User: How does this starting nanobody sit on its target, the ribonuclease P protein component from Microbacteriaceae?

Target: MGTPHSIVYLRARDSGAPTRFGFIVAKTVGNAVTRNLVRRRLRSVGRDVLATHATGVDVVIRALPGSPEVSWATLHEEISAGIDRGVKKQ

Starting design: DVQLVESGGGLVQPGGSLRLSCAASGRTISNYIMGWFRQAPGKAREFVVAIDKDGDTLDAVSLEGRFTISRDNAKNTVYLQINSLRPEDTAVYYCASNKEGRDFGGILDEDYAYWGQGTLVTVSS

Structure prediction before any mutation:
Amino acid sequence: MGTPHSIVYLRARDSGAPTRFGFIVAKTVGNAVTRNLVRRRLRSVGRDVLATHATGVDVVIRALPGSPEVSWATLHEEISAGIDRGVKKQ
Amino acid sequence: DVQLVESGGGLVQPGGSLRLSCAASGRTISNYIMGWFRQAPGKAREFVVAIDKDGDTLDAVSLEGRFTISRDNAKNTVYLQINSLRPEDTAVYYCASNKEGRDFGGILDEDYAYWGQGTLVTVSS
Repeated sequence: MGTPHSIVYLRARDSGAPTRFGFIVAKTVGNAVTRNLVRRRLRSVGRDVLATHATGVDVVIRALPGSPEVSWATLHEEISAGIDRGVKKQ
Repeated sequence: DVQLVESGGGLVQPGGSLRLSCAASGRTISNYIMGWFRQAPGKAREFVVAIDKDGDTLDAVSLEGRFTISRDNAKNTVYLQINSLRPEDTAVYYCASNKEGRDFGGILDEDYAYWGQGTLVTVSS
């Protein structure tokens, strides 16, 4: 699932299997300082997602160029919506 | 035939660091996703970190960035640097290489075709 600032990859799991959340911040996103900022934000988004989808999916988020320029709240909203859309299609 | 051999495990004190190695044969590691998993006694195997063909890392949310993957393509070897070791990091650590065509497969056990025998890391006070 694409969003303006990330790509959300979803795969269904057996119901009851713990959700796993991973992320990729490629070198094209920015320098080391910028990439670490994005990683920190994605860890925070992932913790919130695990709280709301504790079982049933595996999620990988790939940050796109441009993701460092948006607020944490915007990134969180986009990713959450992408996950919700992907879960419905599962 | 593909073989992955982990080494570098051992007994370490909390707060210490350890570097694990995974020597590969039968596969050129720069053409595949290479990942690290771990399994503590009585627990399910857990994804730690992976490195893709482009050298970009796949990180797990559940870990606080204390685990760094790197590779040396000339030696066909992948490394796991573990810093600020805690007793909860005690586990057998496994190196793994993905199935052909499974480019998304960094966090799922079933996306990996080849596994090492593992190396034990024990963190004790």

Advisor: All structures and outcomes here are computed, and none is measured. Numbering runs sequentially along each chain, without an antibody scheme.

The binder lies along a target strand, with D59 in CDR2 and framework V61 making backbone hydrogen bonds to target F23 and F21. Binder D59 also forms a salt bridge with target R39, while binder D56 rests on target A26. In CDR3, F104 and I107 cover target V60, and binder D109 and D111 pair with target R20 and R11.

User: What happens with I to V at position 29 and I to V at position 107?

Advisor: Predicted affinity is lower, and the variant cannot be placed reliably. Binder I29 has no steady contact, whereas I107 lies against target R20, D58 and V60. Valine may fill that site less well, though an effect on CDR1 is also possible.

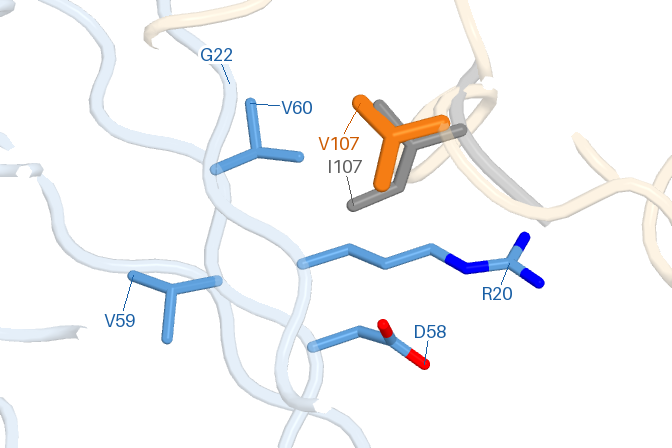
I to V at position 107, with the old side chain gray, the new one orange, and target residues including R20, D58 and V60 blue. Each close-up shows one of several predicted models, with close polar atoms joined by dashes; the text counts only contacts that most of the models share.

User: And D to Q at position 56 with D to F at position 111?

Advisor: Predicted affinity is much lower, with no dependable pose. The mutations remove acids beside target A26 and R11, including the partner in the R11 salt bridge, which plausibly suits this basic surface poorly.

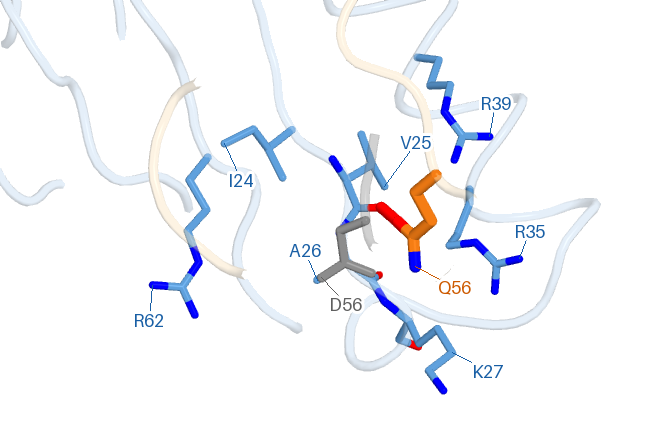
D to Q at position 56, near target A26 and K27.

User: What about D to Q at position 56 with T to W at position 57?

Advisor: This variant has lower predicted affinity and an uncertain placement. Binder T57 only grazes target F23, I24, V25 and R39. Tryptophan might crowd that strand, or the missing charge at 56 might matter.

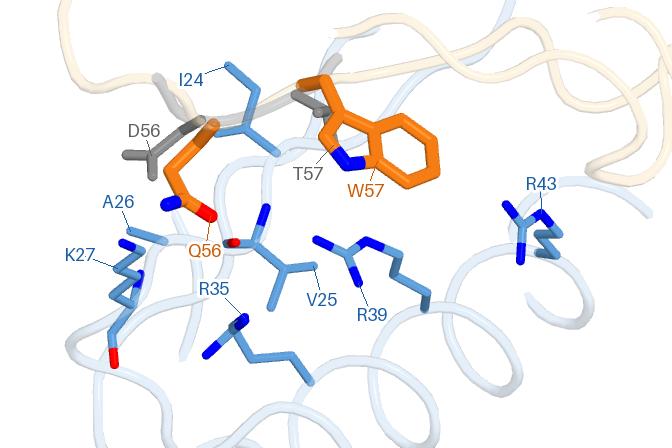
D to Q at position 56 and T to W at position 57, near target V25, K27 and R39.

User: How about I to Y at position 107 and L to Y at position 108?

Advisor: Predicted affinity is about the same, so the start remains the running best. Binder Y107 keeps target V60 but trades R20 and D58 for F21 and G22, hydrogen bonding to the F21 backbone. Binder Y108 retains target R11 and D58 and adds R20. Binder E110 gains a salt bridge while L58 loses some packing, so gains and losses may cancel.

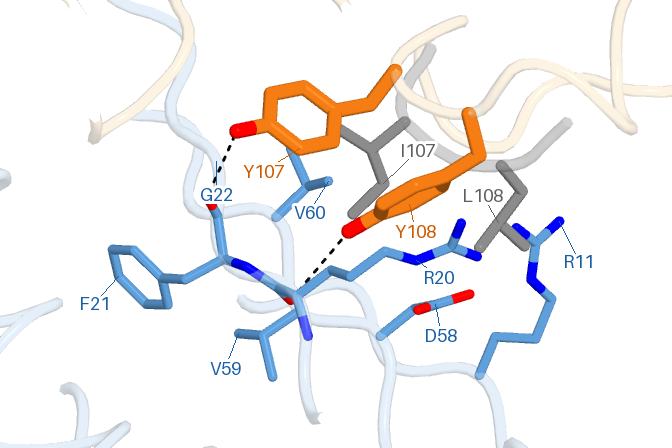
I to Y at position 107 and L to Y at position 108, near target R11, R20 and F21.

User: What of D to S at position 52 with D to Y at position 54?

Advisor: Much lower predicted affinity results, without a reliable pose. These aspartates only skim target R62 and K27, so direct contacts explain little. Longer-range attraction may be lost.

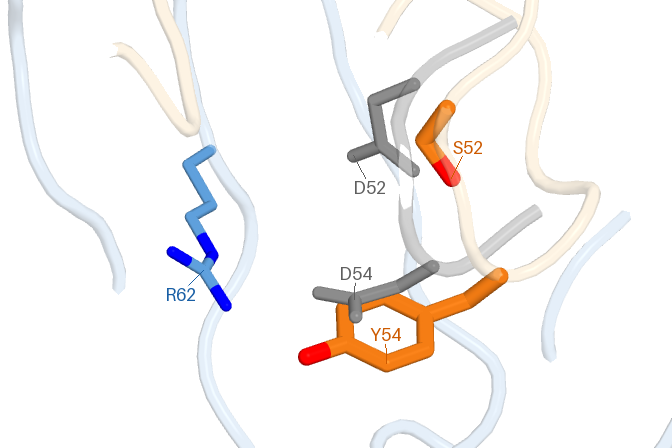
D to S at position 52 and D to Y at position 54, with target R62.

User: And F to V at position 104 with I to L at position 107?

Advisor: Predicted affinity is higher, making this the running best. Binder V104 keeps target Y9 but gives up R11 and V60. Binder L107 retains isoleucine's contacts and adds target F21 and G22, while binder R45, V61 and L108 gain target R20, R47 and R13, respectively. Leucine branches farther from the backbone and may fit better, although neither mutation is tested alone.

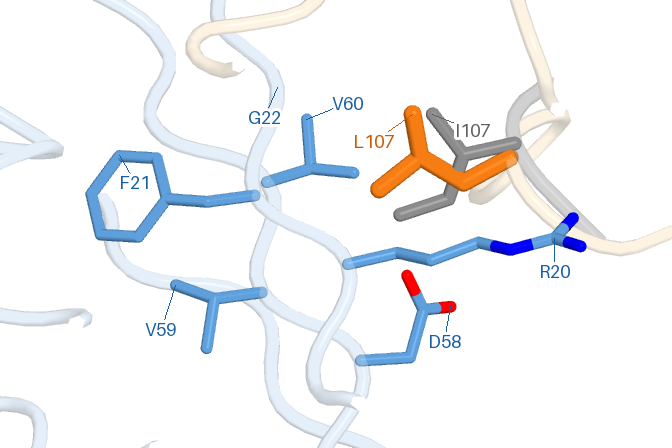
I to L at position 107, near target R20, F21, G22 and V60.

User: What comes of D to E at position 52 and D to L at position 56?

Advisor: Predicted affinity is much lower. In the running best, binder D56 forms a salt bridge with target K27 and hydrogen bonds to its backbone. Leucine touches K27 but can do neither. Both new side chains reach target I24, which apparently does not compensate.

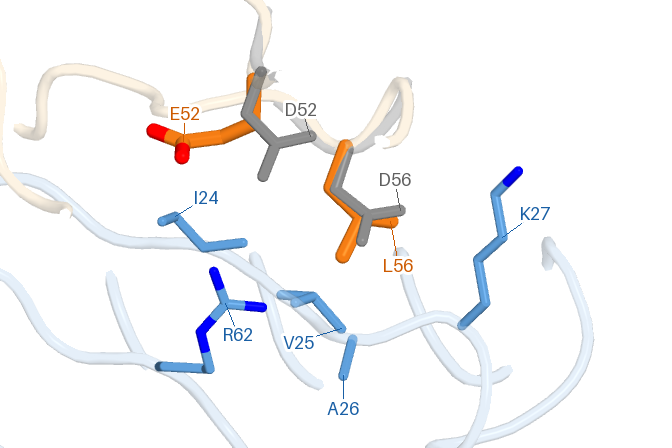
D to L at position 56 and D to E at position 52, near target I24, K27 and R62.

User: How about L to F at position 58, D to S at position 59 and L to N at position 107?

Advisor: Together they give much lower predicted affinity and no trustworthy pose. Serine lacks the charge that pairs with target R39, asparagine puts a polar group where leucine covers target F21 and V60, and phenylalanine adds bulk by the strand. Any of these could contribute.

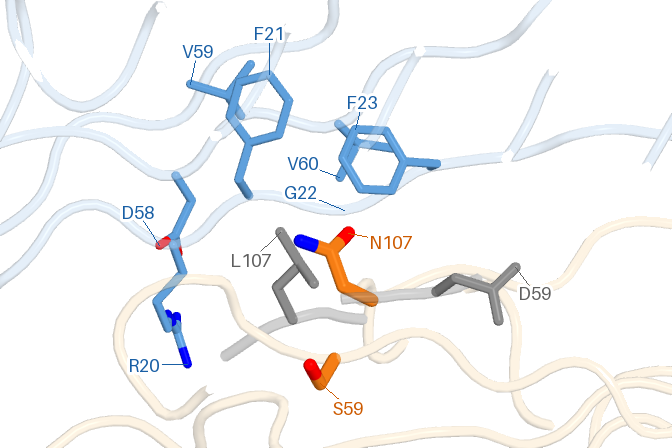
L to N at position 107 and D to S at position 59, near target F21, F23 and V60.

User: And L to A at position 58 with L to I at position 107?

Advisor: Predicted affinity is much lower, and the placement is unresolved. Binder L58 spans target G22, F23, I24 and V60, next to the patch under binder L107. Trimming one side chain while reshaping the other may loosen that shared packing.

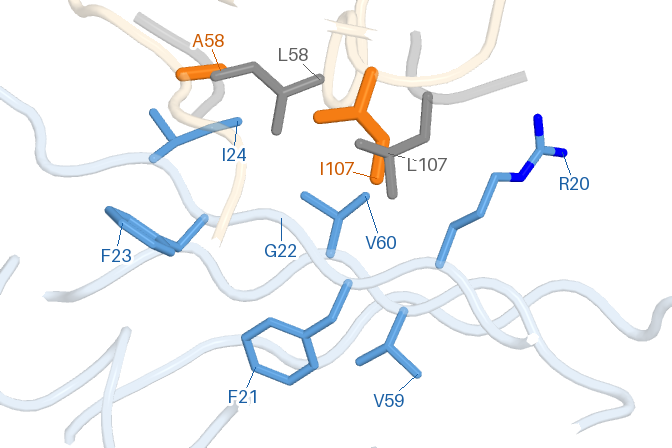
L to I at position 107 and L to A at position 58, near target G22, I24 and V60.

User: What about G to M at position 55, T to V at position 57 and D to N at position 59?

Advisor: Predicted affinity is essentially unchanged, and the running best stays. Binder positions 55 and 56 lose hydrogen bonds to target K27, and V57 remains peripheral. Binder N59 loses the bridge to target R39 but keeps the backbone pairing with F23 and adds a side-chain hydrogen bond there, perhaps offsetting the losses.

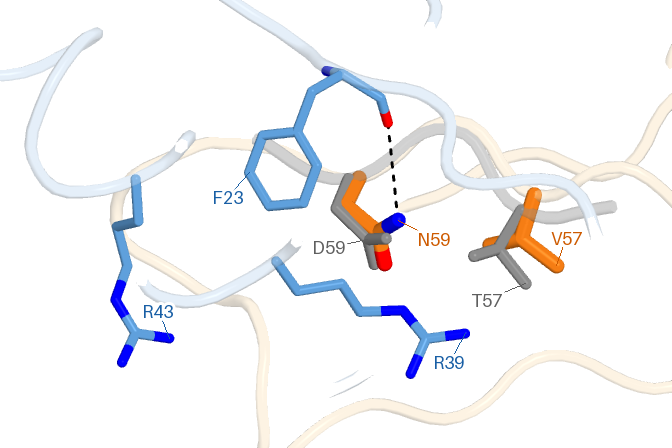
D to N at position 59 and T to V at position 57, near target F23 and R39.

User: What follows from D to S at position 56 and L to I at position 107?

Advisor: The pair has much lower predicted affinity. Binder S56 still touches target A26 but loses the bonds to K27. Binder I107 keeps only target D58 and V60, letting go of R20, F21 and G22. Both loops appear to lose grip.

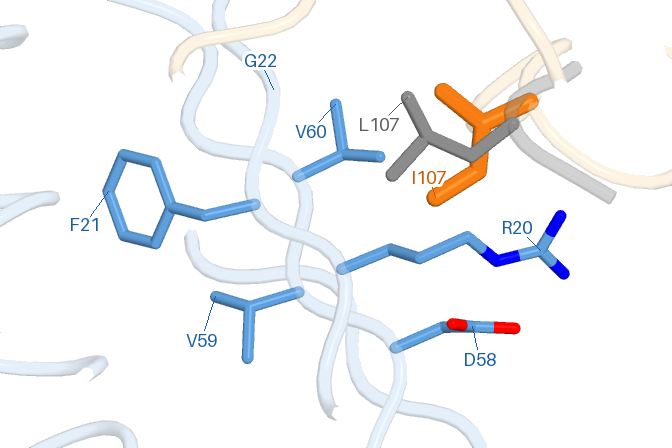
L to I at position 107, near target R20, D58 and V60.

User: And D to W at position 56 with D to W at position 59?

Advisor: Predicted affinity is much lower, with no settled pose. Bulky neutral rings replace the acids paired with target K27 and R39, so lost charge and crowding are both plausible causes.

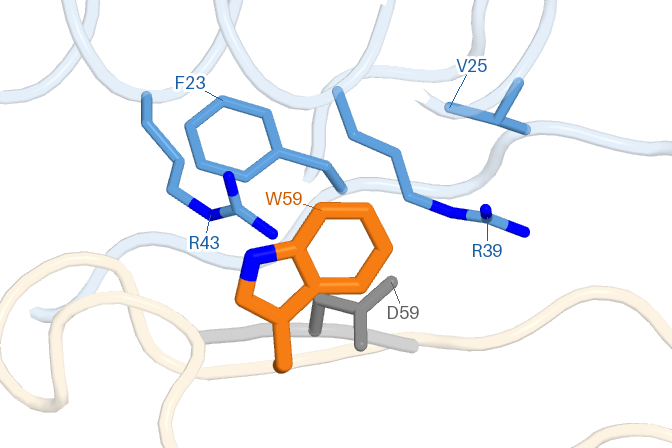
D to W at position 59, near target F23, R39 and R43.

User: How about L to F at position 107 and D to E at position 111?

Advisor: Here predicted affinity is lower. Binder F107 covers the same residues as leucine but loses the backbone hydrogen bond to target R20. Binder E111 keeps its charge yet leaves target R11, and binder D59 loses its bridge to target R39. The larger side chains may disturb the polar geometry.

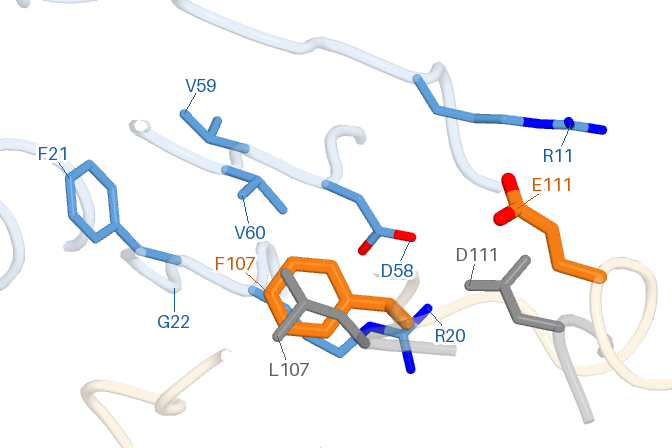
L to F at position 107 and D to E at position 111, near target R11, R20 and V60.

User: What about R to S at position 102 with V to F at position 104?

Advisor: Predicted affinity is much higher, and this becomes the running best. Binder S102 makes no steady contact but removes a positive charge near target R11. Where valine reaches only target Y9, phenylalanine also covers L10, R11, D58, V59 and V60. Binder E110 gains a bridge to target R20, though backbone hydrogen bonds to R20 disappear. Reduced repulsion and broader packing may both help.

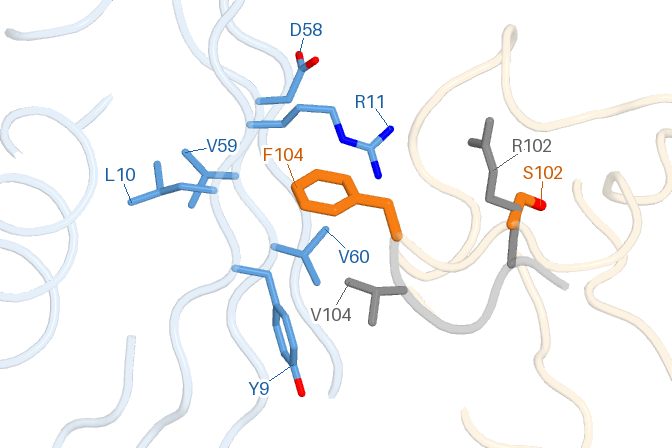
V to F at position 104 and R to S at position 102, near target Y9, R11 and V60.

User: And D to Y at position 56 with F to V at position 104?

Advisor: Predicted affinity is much lower, and no reliable pose emerges. The variant removes both the acid facing target K27 and the ring spanning target Y9 and V60, probably weakening separate anchors.

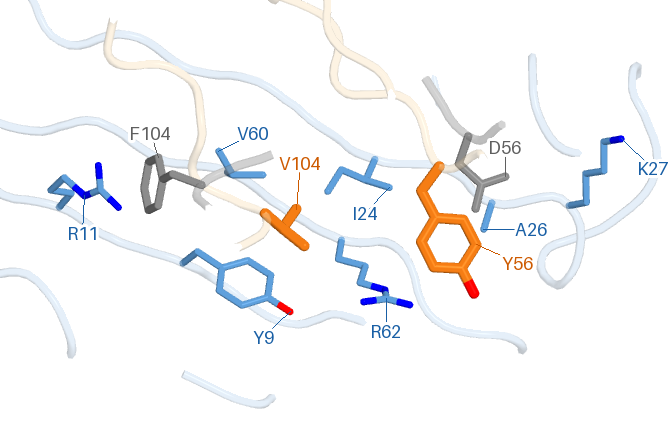
F to V at position 104 and D to Y at position 56, near target Y9, K27 and V60.

User: What of D to L at position 56, F to Y at position 104 and L to G at position 107?

Advisor: This combination has much lower predicted affinity and an undetermined pose. Leucine cannot form the bridge to target K27, and glycine has no side chain to cover target R20, F21 and V60. Tyrosine's added hydroxyl cannot be judged amid those changes.

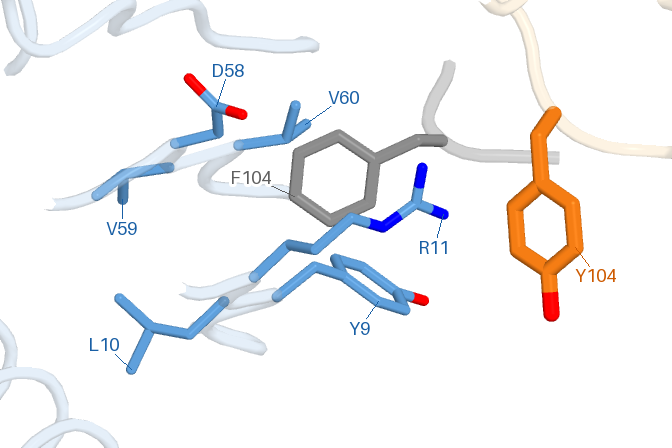
F to Y at position 104, laid onto the earlier design's pose, near target Y9, R11 and V60.

User: How about D to N at position 59 with F to S at position 104?

Advisor: Predicted affinity comes out much lower. Binder S104 hydrogen bonds to target R11 but loses the ring's packing. Binder N59 holds target F23 without bridging to R39, and CDR2 loses its bonds to target K27. Since N59 is tolerated in an earlier combination, the missing ring is the likelier cause.

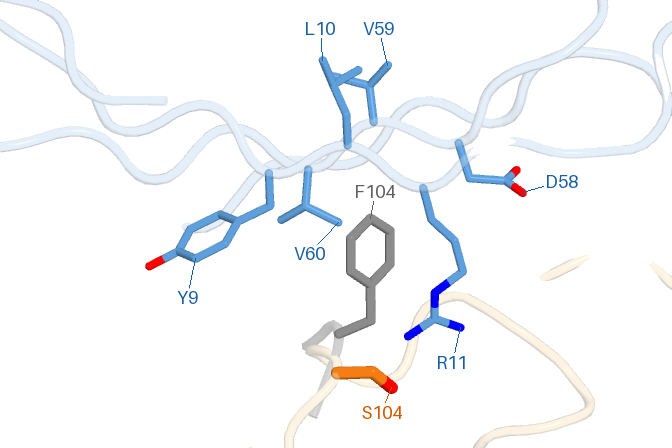
F to S at position 104, near target Y9, R11 and V60.

User: And N to T at position 31, L to T at position 58 and G to N at position 101?

Advisor: Predicted affinity is higher, giving a new running best. Binder positions 31 and 101 make no steady contact before or after, and T58 keeps only target I24. Elsewhere, binder V61 gains target G22, binder D103 meets target Y9, and binder E110 bridges to target R11, while F104 and L108 shed some packing. The mutated residues' contacts do not explain the gain, which may be indirect.

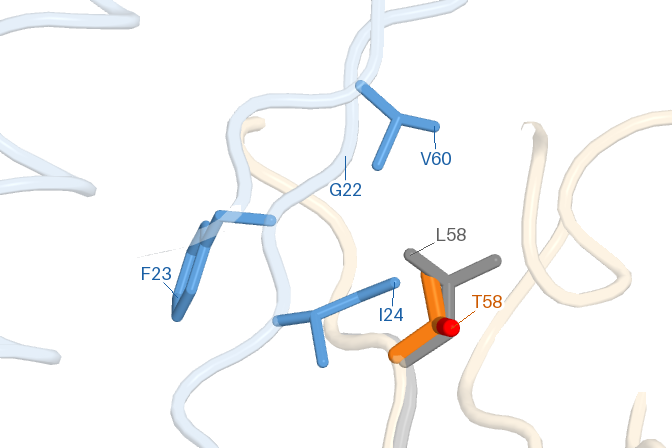
L to T at position 58, near target G22, F23, I24 and V60.

User: Which design is best overall?

Advisor: That variant, whose predicted affinity is much higher than the start's. It carries T31, T58, N101, S102 and L107, with F104 restored.

Final design: DVQLVESGGGLVQPGGSLRLSCAASGRTISTYIMGWFRQAPGKAREFVVAIDKDGDTTDAVSLEGRFTISRDNAKNTVYLQINSLRPEDTAVYYCASNKENSDFGGLLDEDYAYWGQGTLVTVSS

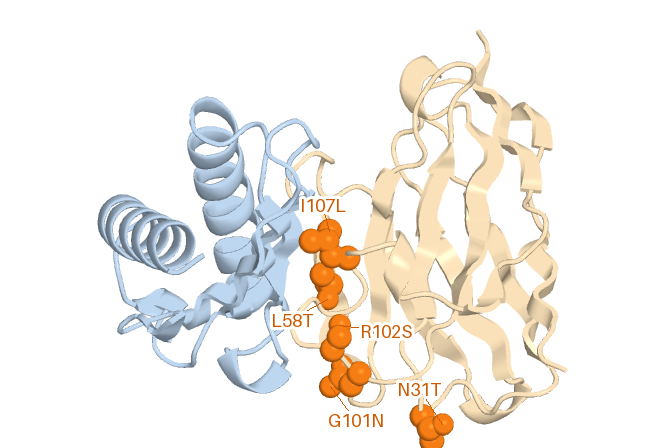
The whole final complex, with the target pale blue, the binder pale orange and side chains that differ from the start as orange spheres.

User: What does this target want from a binder?

Advisor: The predictions favor backbone pairing from binder positions 59 and 61 to target F23 and F21, supported by hydrophobic packing. That means phenylalanine at 104 over target Y9, R11 and V60, and leucine at 107 against target R20, F21 and V60. Position 58 can take the smaller threonine.

Around that core, they favor acids facing the basic surface: binder D56 by target K27, and binder D109 and E110 by target R20, with E110 also reaching R11. Binder D59 pairs with target R39, though asparagine can be tolerated there.

They argue against replacing D56 or D52, putting a tiny or polar residue at 107, using serine at 104, and probably placing positive charge near target R11. Because every variant combines mutations, these preferences for individual positions remain inferences.